Engineer: The target is a plasmid-related protein: MKTETYLIVKFGALMRLKDLAELLGRSVNGLRVSLYSDTELSRKLKPTMIRIGRRIYFRTQQVTLALELEIPQTNQE

The starting antibody Fv is: VH: QITLKESGPTLVKPTQTLTLTCTVSGFSLTDYNVHWIRQPPGKALEWLGVILLDGDKDYNAAFMSRLTITKDNSKNQVVLTMNNMDPVDTATYYCARTNLLQLAFQYWGQGTLVTVSS VL: DIQMTQSPSSLSASVGDRVTITCKASQDISDDLAWYQQKPGKAPKLLIYDASSRFTGVPDRFSGSGYGTDFTFTISSLQPEDIATYFCQQYYSDNDTFGQGTKLEIK

Modelled complex:
Amino acid sequence: MKTETYLIVKFGALMRLKDLAELLGRSVNGLRVSLYSDTELSRKLKPTMIRIGRRIYFRTQQVTLALELEIPQTNQE
Amino acid sequence: QITLKESGPTLVKPTQTLTLTCTVSGFSLTDYNVHWIRQPPGKALEWLGVILLDGDKDYNAAFMSRLTITKDNSKNQVVLTMNNMDPVDTATYYCARTNLLQLAFQYWGQGTLVTVSS
Amino acid sequence: DIQMTQSPSSLSASVGDRVTITCKASQDISDDLAWYQQKPGKAPKLLIYDASSRFTGVPDRFSGSGYGTDFTFTISSLQPEDIATYFCQQYYSDNDTFGQGTKLEIK
């Protein structure tokens, strides 16, 4: 099973902040603080955000890509 | 220090338009959402609406026909306009801040009591 | 709209007592619930967010718990400065709603 497919089954196509915190093994508050700082993590994750009304979600496909969570298939065995 | 302060008239006659200004300090209006919330004397708080960091707005359906929220990012001001005031609109009016990632109201203005009477 | 119902509406307790206030939502709101303290003539102050997380600077005696529809706010050892009205707020929906409040007095 591809990582993206697993994450969509677990969290849906859109993750809330608490889902992303679970994925990263961080506290919700700690992740929130990191996202408001200029860090490598915040620079990778901000483009994955989508606002629907007042709530921010993170597109699961884009999170998978931004954090390089898929293991590339190699032509070498 | 993060602050919000409401200013405007404290007495309004029925049918008149109320205009309140929330002046903010210690943060940019381009980074945070600002809400208006009111509390009638002795009653629960009522959410009126929000202006988002990007200028999008959302209003409580009960008030949307007579409510407008605007802002000026460079002046650090958020403005509430409420048409056709009635004595039942007598309340303390607050502005409050949230961000995109935490929706509880962390910071509130001190509030301003607006009395609507003939 | 999501209705928030608090109990009790008022409460009298002694310094040192454990105080418990409950809030029920009319539908599932996950953990999207906050607790506020409001003293007479003052703006509300955030105490608890996301049902159980203390806001910065809030003393350890204040705590919250719950998920879904039933939420509890607790003061483990009541202090004289805790005289206030306490209320919950849901932010699950796009139309925030508030509990009617619990007025806490000290004997």
């Amino acid at each position: 099973m591809k990582t993206e497919t697993y994450l969509i089954v677990k969290f849906g196509a859109l993750m809330r902040l608490k889902d992303l915190a679970e994925l990263l093994g961080r506290s919700v508050n700690g992740l929130r603080v990191s996202l408001y700082s200029d860090t490598e993590l915040s620079r990778k994750l901000k483009p994955t955000m989508i606002r629907i009304g007042r709530r921010i979600y993170f597109r699961t496909q884009q999170v998978t890509l931004a954090l390089e969570l898929e293991i590339p298939q190699t032509n070498q065995e | 220090q993060i602050t919000l302060k409401e200013s405007g008239p404290t007495l309004v006659k029925p049918t008149q338009t109320l205009t309140l200004t929330c002046t903010v300090s210690g943060f940019s209006l381009t980074d945070y959402n600002v809400h208006w919330i009111r509390q009638p004397p002795g009653k629960a708080l009522e959410w009126l609406g929000v202006i988002l960091l990007d200028g999008d707005k959302d209003y409580n359906a009960a008030f949307m026909s007579r409510l407008t929220i605007t802002k000026d990012n460079s002046k650090n001001q958020v403005v509430l306009t409420m048409n056709n005031m009635d004595p039942v609109d007598t309340a303390t009016y607050y502005c409050a801040r949230t961000n995109l990632l935490q929706l509880a109201f962390q910071y509130w203005g001190q509030g301003t009591l607006v009395t609507v009477s003939s | 709209d999501i209705q928030m119902t608090q109990s009790p509406s008022s409460l009298s307790a002694s310094v040192g007592d454990r105080v418990t206030i409950t809030c029920k939502a009319s539908q599932d709101i996950s953990d999207d619930l906050a607790w506020y303290q409001q003293k007479p003539g003052k703006a509300p102050k955030l105490l608890i967010y996301d049902a159980s997380s203390r806001f910065t600077g809030v003393p350890d005696r204040f705590s919250g718990s719950g998920y879904g529809t039933d939420f509890t706010f607790t003061i483990s050892s009541l202090q004289p400065e805790d005289i206030a009205t306490y209320f919950c707020q849901q932010y699950y929906s796009d139309n925030d709603t508030f509990g009617q409040g619990t007025k806490l007095e000290i004997k």

Analyst: All structures and binding outcomes here are computer predictions, not measurements.

Engineer: With the heavy chain (HC) and light chain (LC) each numbered sequentially, how does HC L52Q + HC L100I + HC Q102L + LC D96A fare?

Analyst: It underperforms the start in silico. Originally, HC L52 rests against target R51, HC L100 meets target Y36 and I56, HC Q102 lies against target R32, and LC D96 forms a salt bridge with target R54. The variant has no reliable predicted placement, so its contacts cannot show which replacement is responsible.

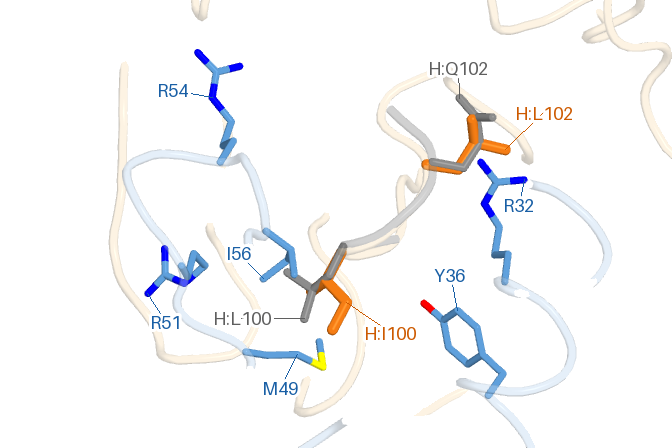
HC L100I + HC Q102L near target R32, Y36 and I56, with old side chains gray, new ones orange and target residues blue. Each close-up shows one of several predicted models, with close polar atoms joined by dashes; the text counts only contacts that most of the models share.

Engineer: What about LC D96T alone?

Analyst: This variant also underperforms, and its binding geometry is uncertain. Threonine is shorter than a typical charged side chain and neutral, so it cannot reproduce the salt bridge to target R54. That suggests the negative charge at LC 96 matters.

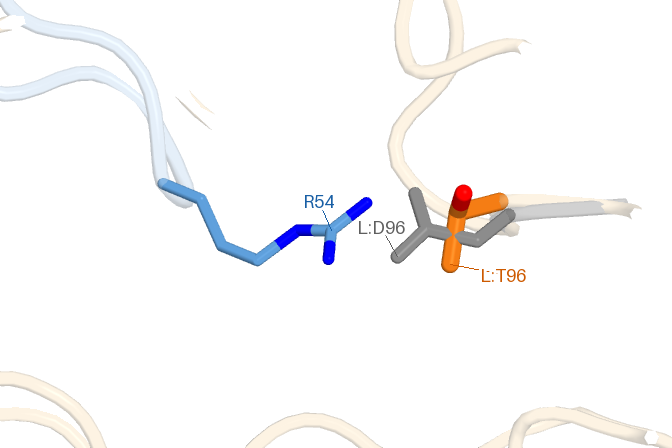
LC D96T beside target R54, overlaid on the starting pose.

Engineer: And HC L52P + LC D32I?

Analyst: It falls below the start in silico. Isoleucine removes the acid that pairs with target R16 and R55, while proline constrains the HC loop beside target R51. Either could hurt, but no dependable structure emerges to separate them.

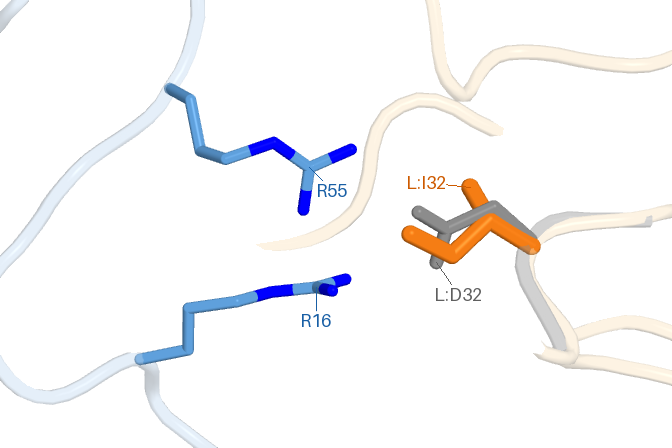
LC D32I with target R16 and R55, superimposed on the starting pose.

Engineer: How does HC L52M + HC D54T + LC D31P + LC D32S compare?

Analyst: It underperforms. Besides altering the leucine against target R51, it strips out the aspartates that bridge to target R51, K18, R16 and R55. Lost charge pairing is a plausible cause, though the new contacts are unresolved.

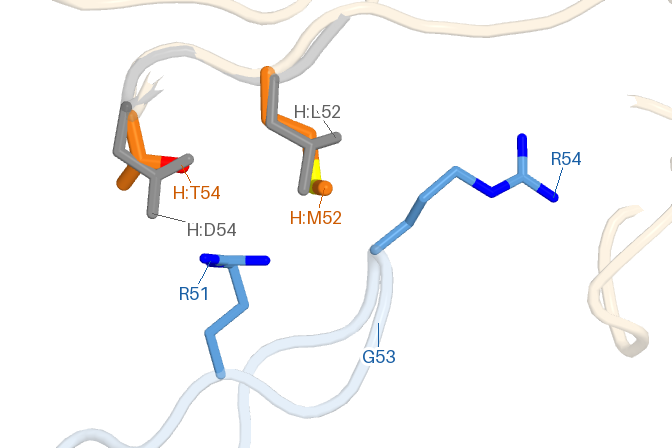
HC L52M + HC D54T near target R51, G53 and R54, laid onto the starting pose.

Engineer: What happens with HC L52Q + HC L100F + LC D31N + LC Y92D?

Analyst: The start outperforms it in silico. The variant puts a polar group in place of the leucine at target R51, enlarges the side chain beside target I56, neutralizes the partner of target K18, and replaces a tyrosine that only grazes target R55. It cannot be placed with confidence, so the cause stays open.

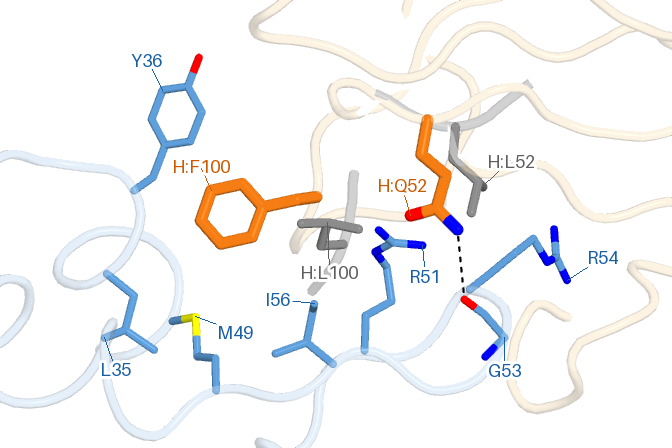
HC L100F + HC L52Q around target Y36, R51 and I56.

Engineer: And HC L52I + LC S30M?

Analyst: It performs about level with the start, which remains the running best. HC I52 keeps the contact with target R51 and also reaches target R54. LC M30 gives up serine's hydrogen bond to target K18 and only brushes that lysine and target R16. A gain and a loss may cancel, or both may be unimportant.

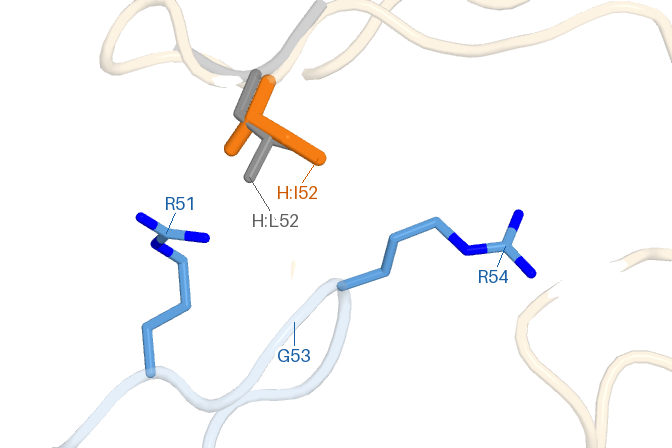
HC L52I beside target R51, G53 and R54.

Engineer: What does LC S30D do?

Analyst: It outperforms the start in silico and becomes the running best. In the first LC binding loop, a hydrogen bond to target K18 gives way to a salt bridge with target R16, so an acid appears to suit this basic patch. Nearby, LC Y92 and LC S93 gain backbone hydrogen bonds to target R55, while LC S93 loses its bond to target R54 and LC D32 its bridge to target R55.

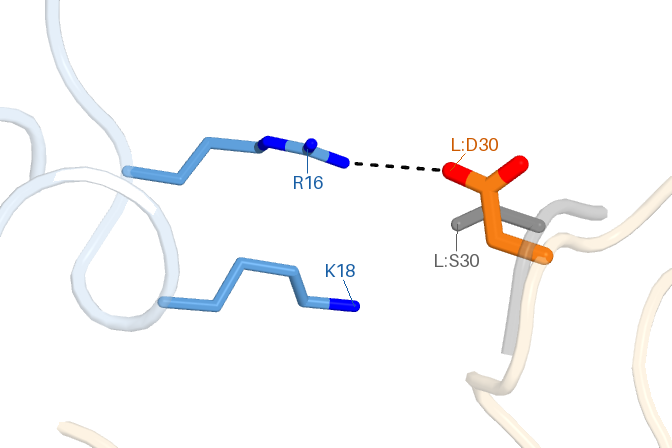
LC S30D with target R16 and K18.

Engineer: Building on that, how does HC N33D + HC D54A + HC L100P + HC Q102N fare?

Analyst: It roughly ties with the running best and is not kept. HC D33 gains a salt bridge to target R51 just as HC A54 loses one, which may be an even trade. HC P100 sits against target R51 and I56, where leucine made only faint contacts, and HC N102 stays against target R32.

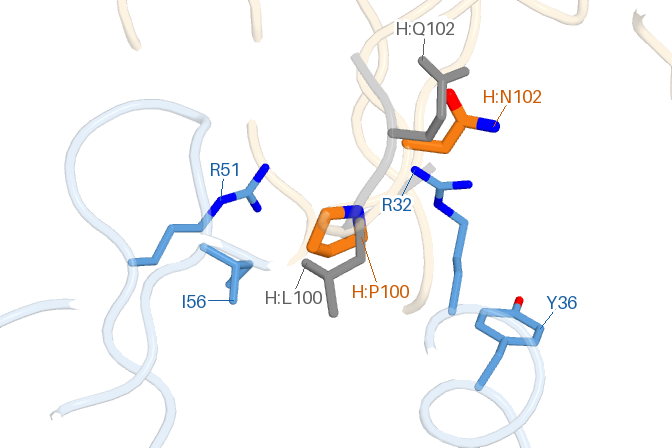
HC L100P + HC Q102N among target R32, Y36, R51 and I56.

Engineer: What about HC L52W + LC D96Y?

Analyst: That underperforms by a wide margin in silico. In the running best, HC L52 lies against target G53 and R54, and LC D96 pairs with the same arginine. Large aromatic rings may crowd this target loop while the charge pairing disappears, although there is no trustworthy pose to confirm it.

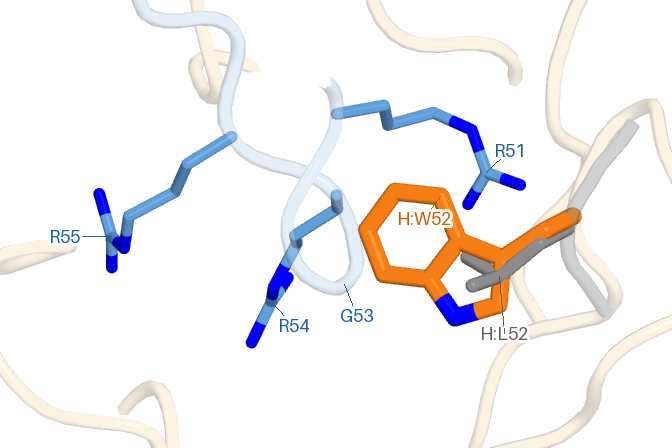
HC L52W near target R51, G53, R54 and R55, overlaid on the earlier design's pose.

Engineer: And HC N99Y + HC L103Q + LC Y91P + LC D94P?

Analyst: It underperforms the running best. HC N99 and HC L103 normally touch target Y36 and R55. LC Y91 and LC D94 make backbone hydrogen bonds to target R55 and R54 respectively, and LC D94 also bridges to target R55. Prolines could distort that LC loop, but the variant's geometry is too uncertain to assign blame.

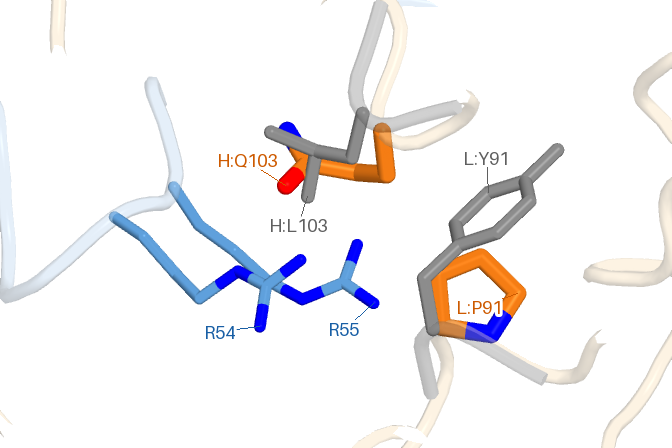
HC L103Q + LC Y91P beside target R54 and R55.

Engineer: How does HC N33D + HC D54E + HC Q102L + LC D31N do?

Analyst: It outperforms in silico, and the whole set enters the running best. HC D33 adds a salt bridge to target R51, and this time HC 54 keeps its own, as glutamate. HC L102 lies against target R32 as glutamine did. LC N31 surrenders the bridge to target K18, but LC D30 takes it up, and LC D32 regains target R55. HC L52 and HC L53 lose some packing. Surrounding target R51 with acids may explain the gain, though no replacement is isolated.

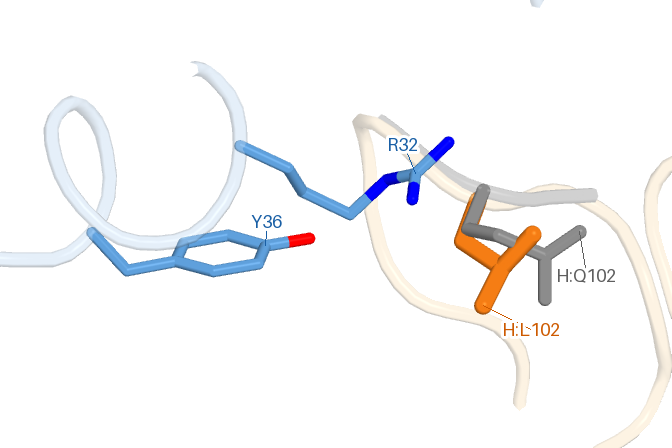
HC Q102L next to target R32 and Y36.

Engineer: What about HC L103W by itself?

Analyst: The running best outperforms it. Like leucine, tryptophan in this third HC loop rests against target R55, and it even adds a hydrogen bond to the backbone of target R54. The contacts do not explain the decline; the ring may simply be too bulky.

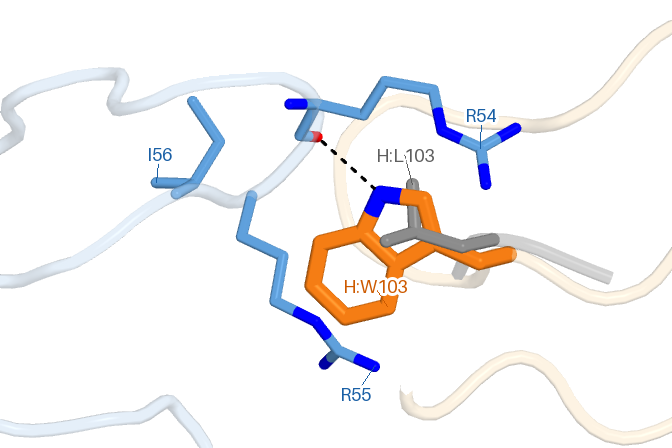
HC L103W with target R54, R55 and I56.

Engineer: And HC D33E + HC N99F + HC L101M + LC Y49Q?

Analyst: It underperforms heavily in silico, with no settled placement. HC L101 ordinarily nestles among target R32, L35, Y36 and I56, with HC N99 against target Y36 and the framework residue LC Y49 hydrogen bonded to target N29. Changing them together may spoil the fit along that helix, and lengthening HC D33 may disturb its bridge to target R51.

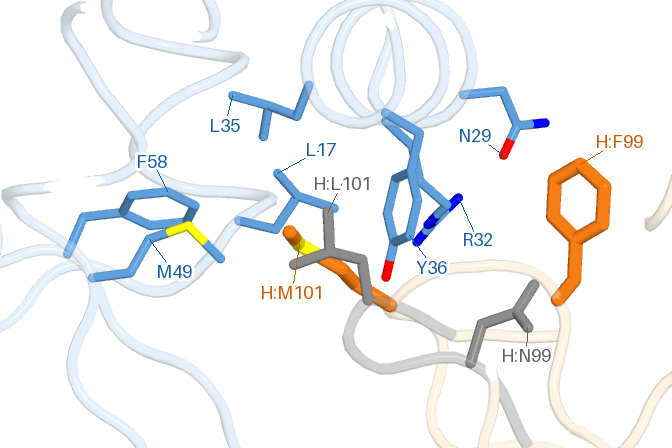
HC L101M + HC N99F near target N29, R32, L35 and Y36.

Engineer: What does HC D58L give?

Analyst: It outperforms in silico and is carried forward. The aspartate, in the second HC loop, has no lasting contact with the target, whereas leucine lies against target G53 and R54. LC D94 also settles against those residues, although HC H35 and LC S93 lose contacts with target R54. Added nonpolar packing around this loop is the likely benefit.

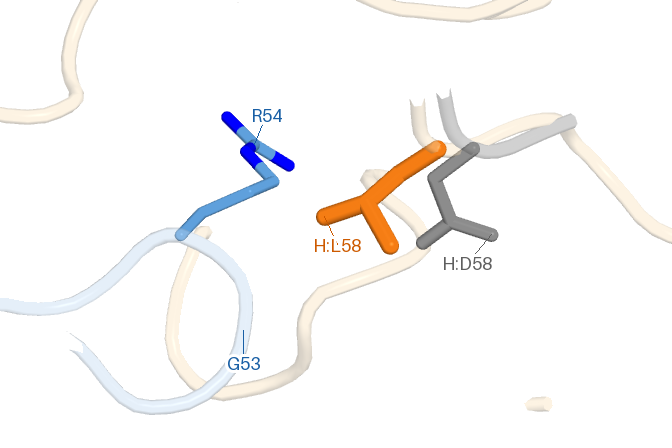
HC D58L beside target G53 and R54.

Engineer: How about HC L101Y + LC D30Q?

Analyst: This pair outperforms the running best in silico and is kept. HC Y101 preserves the backbone hydrogen bond to target R32 and the packing with target R32, L35 and Y36, while reaching target M49 instead of I56. LC Q30 exchanges salt bridges for hydrogen bonds to target R16 and K18. HC N99 gains a hydrogen bond to target Y36, and LC N31 replaces LC Y67 in bonding to target K18. The ring may fill the nonpolar patch better, but the credit cannot be divided.

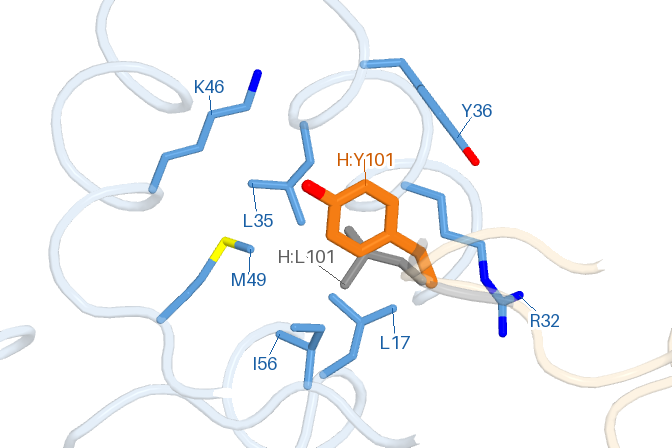
HC L101Y among target R32, L35, Y36, M49 and I56.

Engineer: Which design comes out on top overall?

Analyst: That last variant, which far outperforms the start in silico and has a confidently predicted interface. It carries HC N33D + HC D54E + HC D58L + HC L101Y + HC Q102L + LC S30Q + LC D31N, and its sequence is: VH: QITLKESGPTLVKPTQTLTLTCTVSGFSLTDYDVHWIRQPPGKALEWLGVILLEGDKLYNAAFMSRLTITKDNSKNQVVLTMNNMDPVDTATYYCARTNLYLLAFQYWGQGTLVTVSS VL: DIQMTQSPSSLSASVGDRVTITCKASQDIQNDLAWYQQKPGKAPKLLIYDASSRFTGVPDRFSGSGYGTDFTFTISSLQPEDIATYFCQQYYSDNDTFGQGTKLEIK

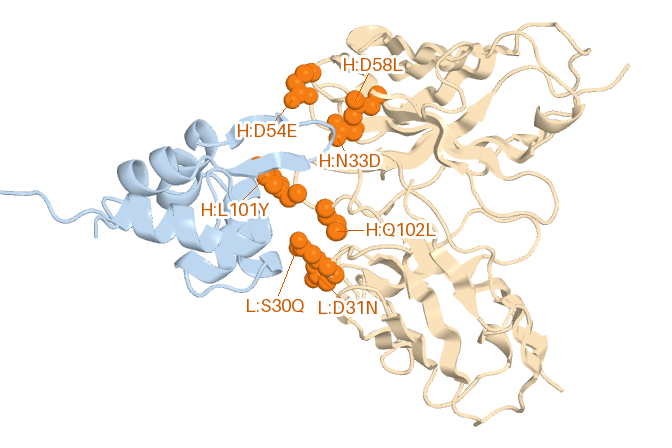
The whole final complex, with the target pale blue, the binder pale orange and side chains that differ from the start as orange spheres.

Engineer: What does this target want from a binder?

Analyst: The predictions favor acids facing its arginines: HC D33 and HC E54 at target R51, LC D96 at target R54, LC D32 at target R16 and R55, and LC D50 at target R32. Of these, only LC D96 is supported by a lone replacement. At LC 30, aspartate beats serine, and glutamine serves alongside HC Y101, so a polar partner may be enough.

They also favor nonpolar packing around those charges, with leucine at HC 58 against target G53 and R54, leucine or isoleucine at HC 52, and leucine at HC 103 against target R55. Along the target helix, the preferred design has tyrosine at HC 101 and hydrogen bonds from HC N99 and LC Y49.

They disfavor neutralizing LC D96 and putting tryptophan at HC 103. Removing LC D32 or introducing prolines at LC 91 and LC 94 also looks risky, though that evidence comes only from combined replacements.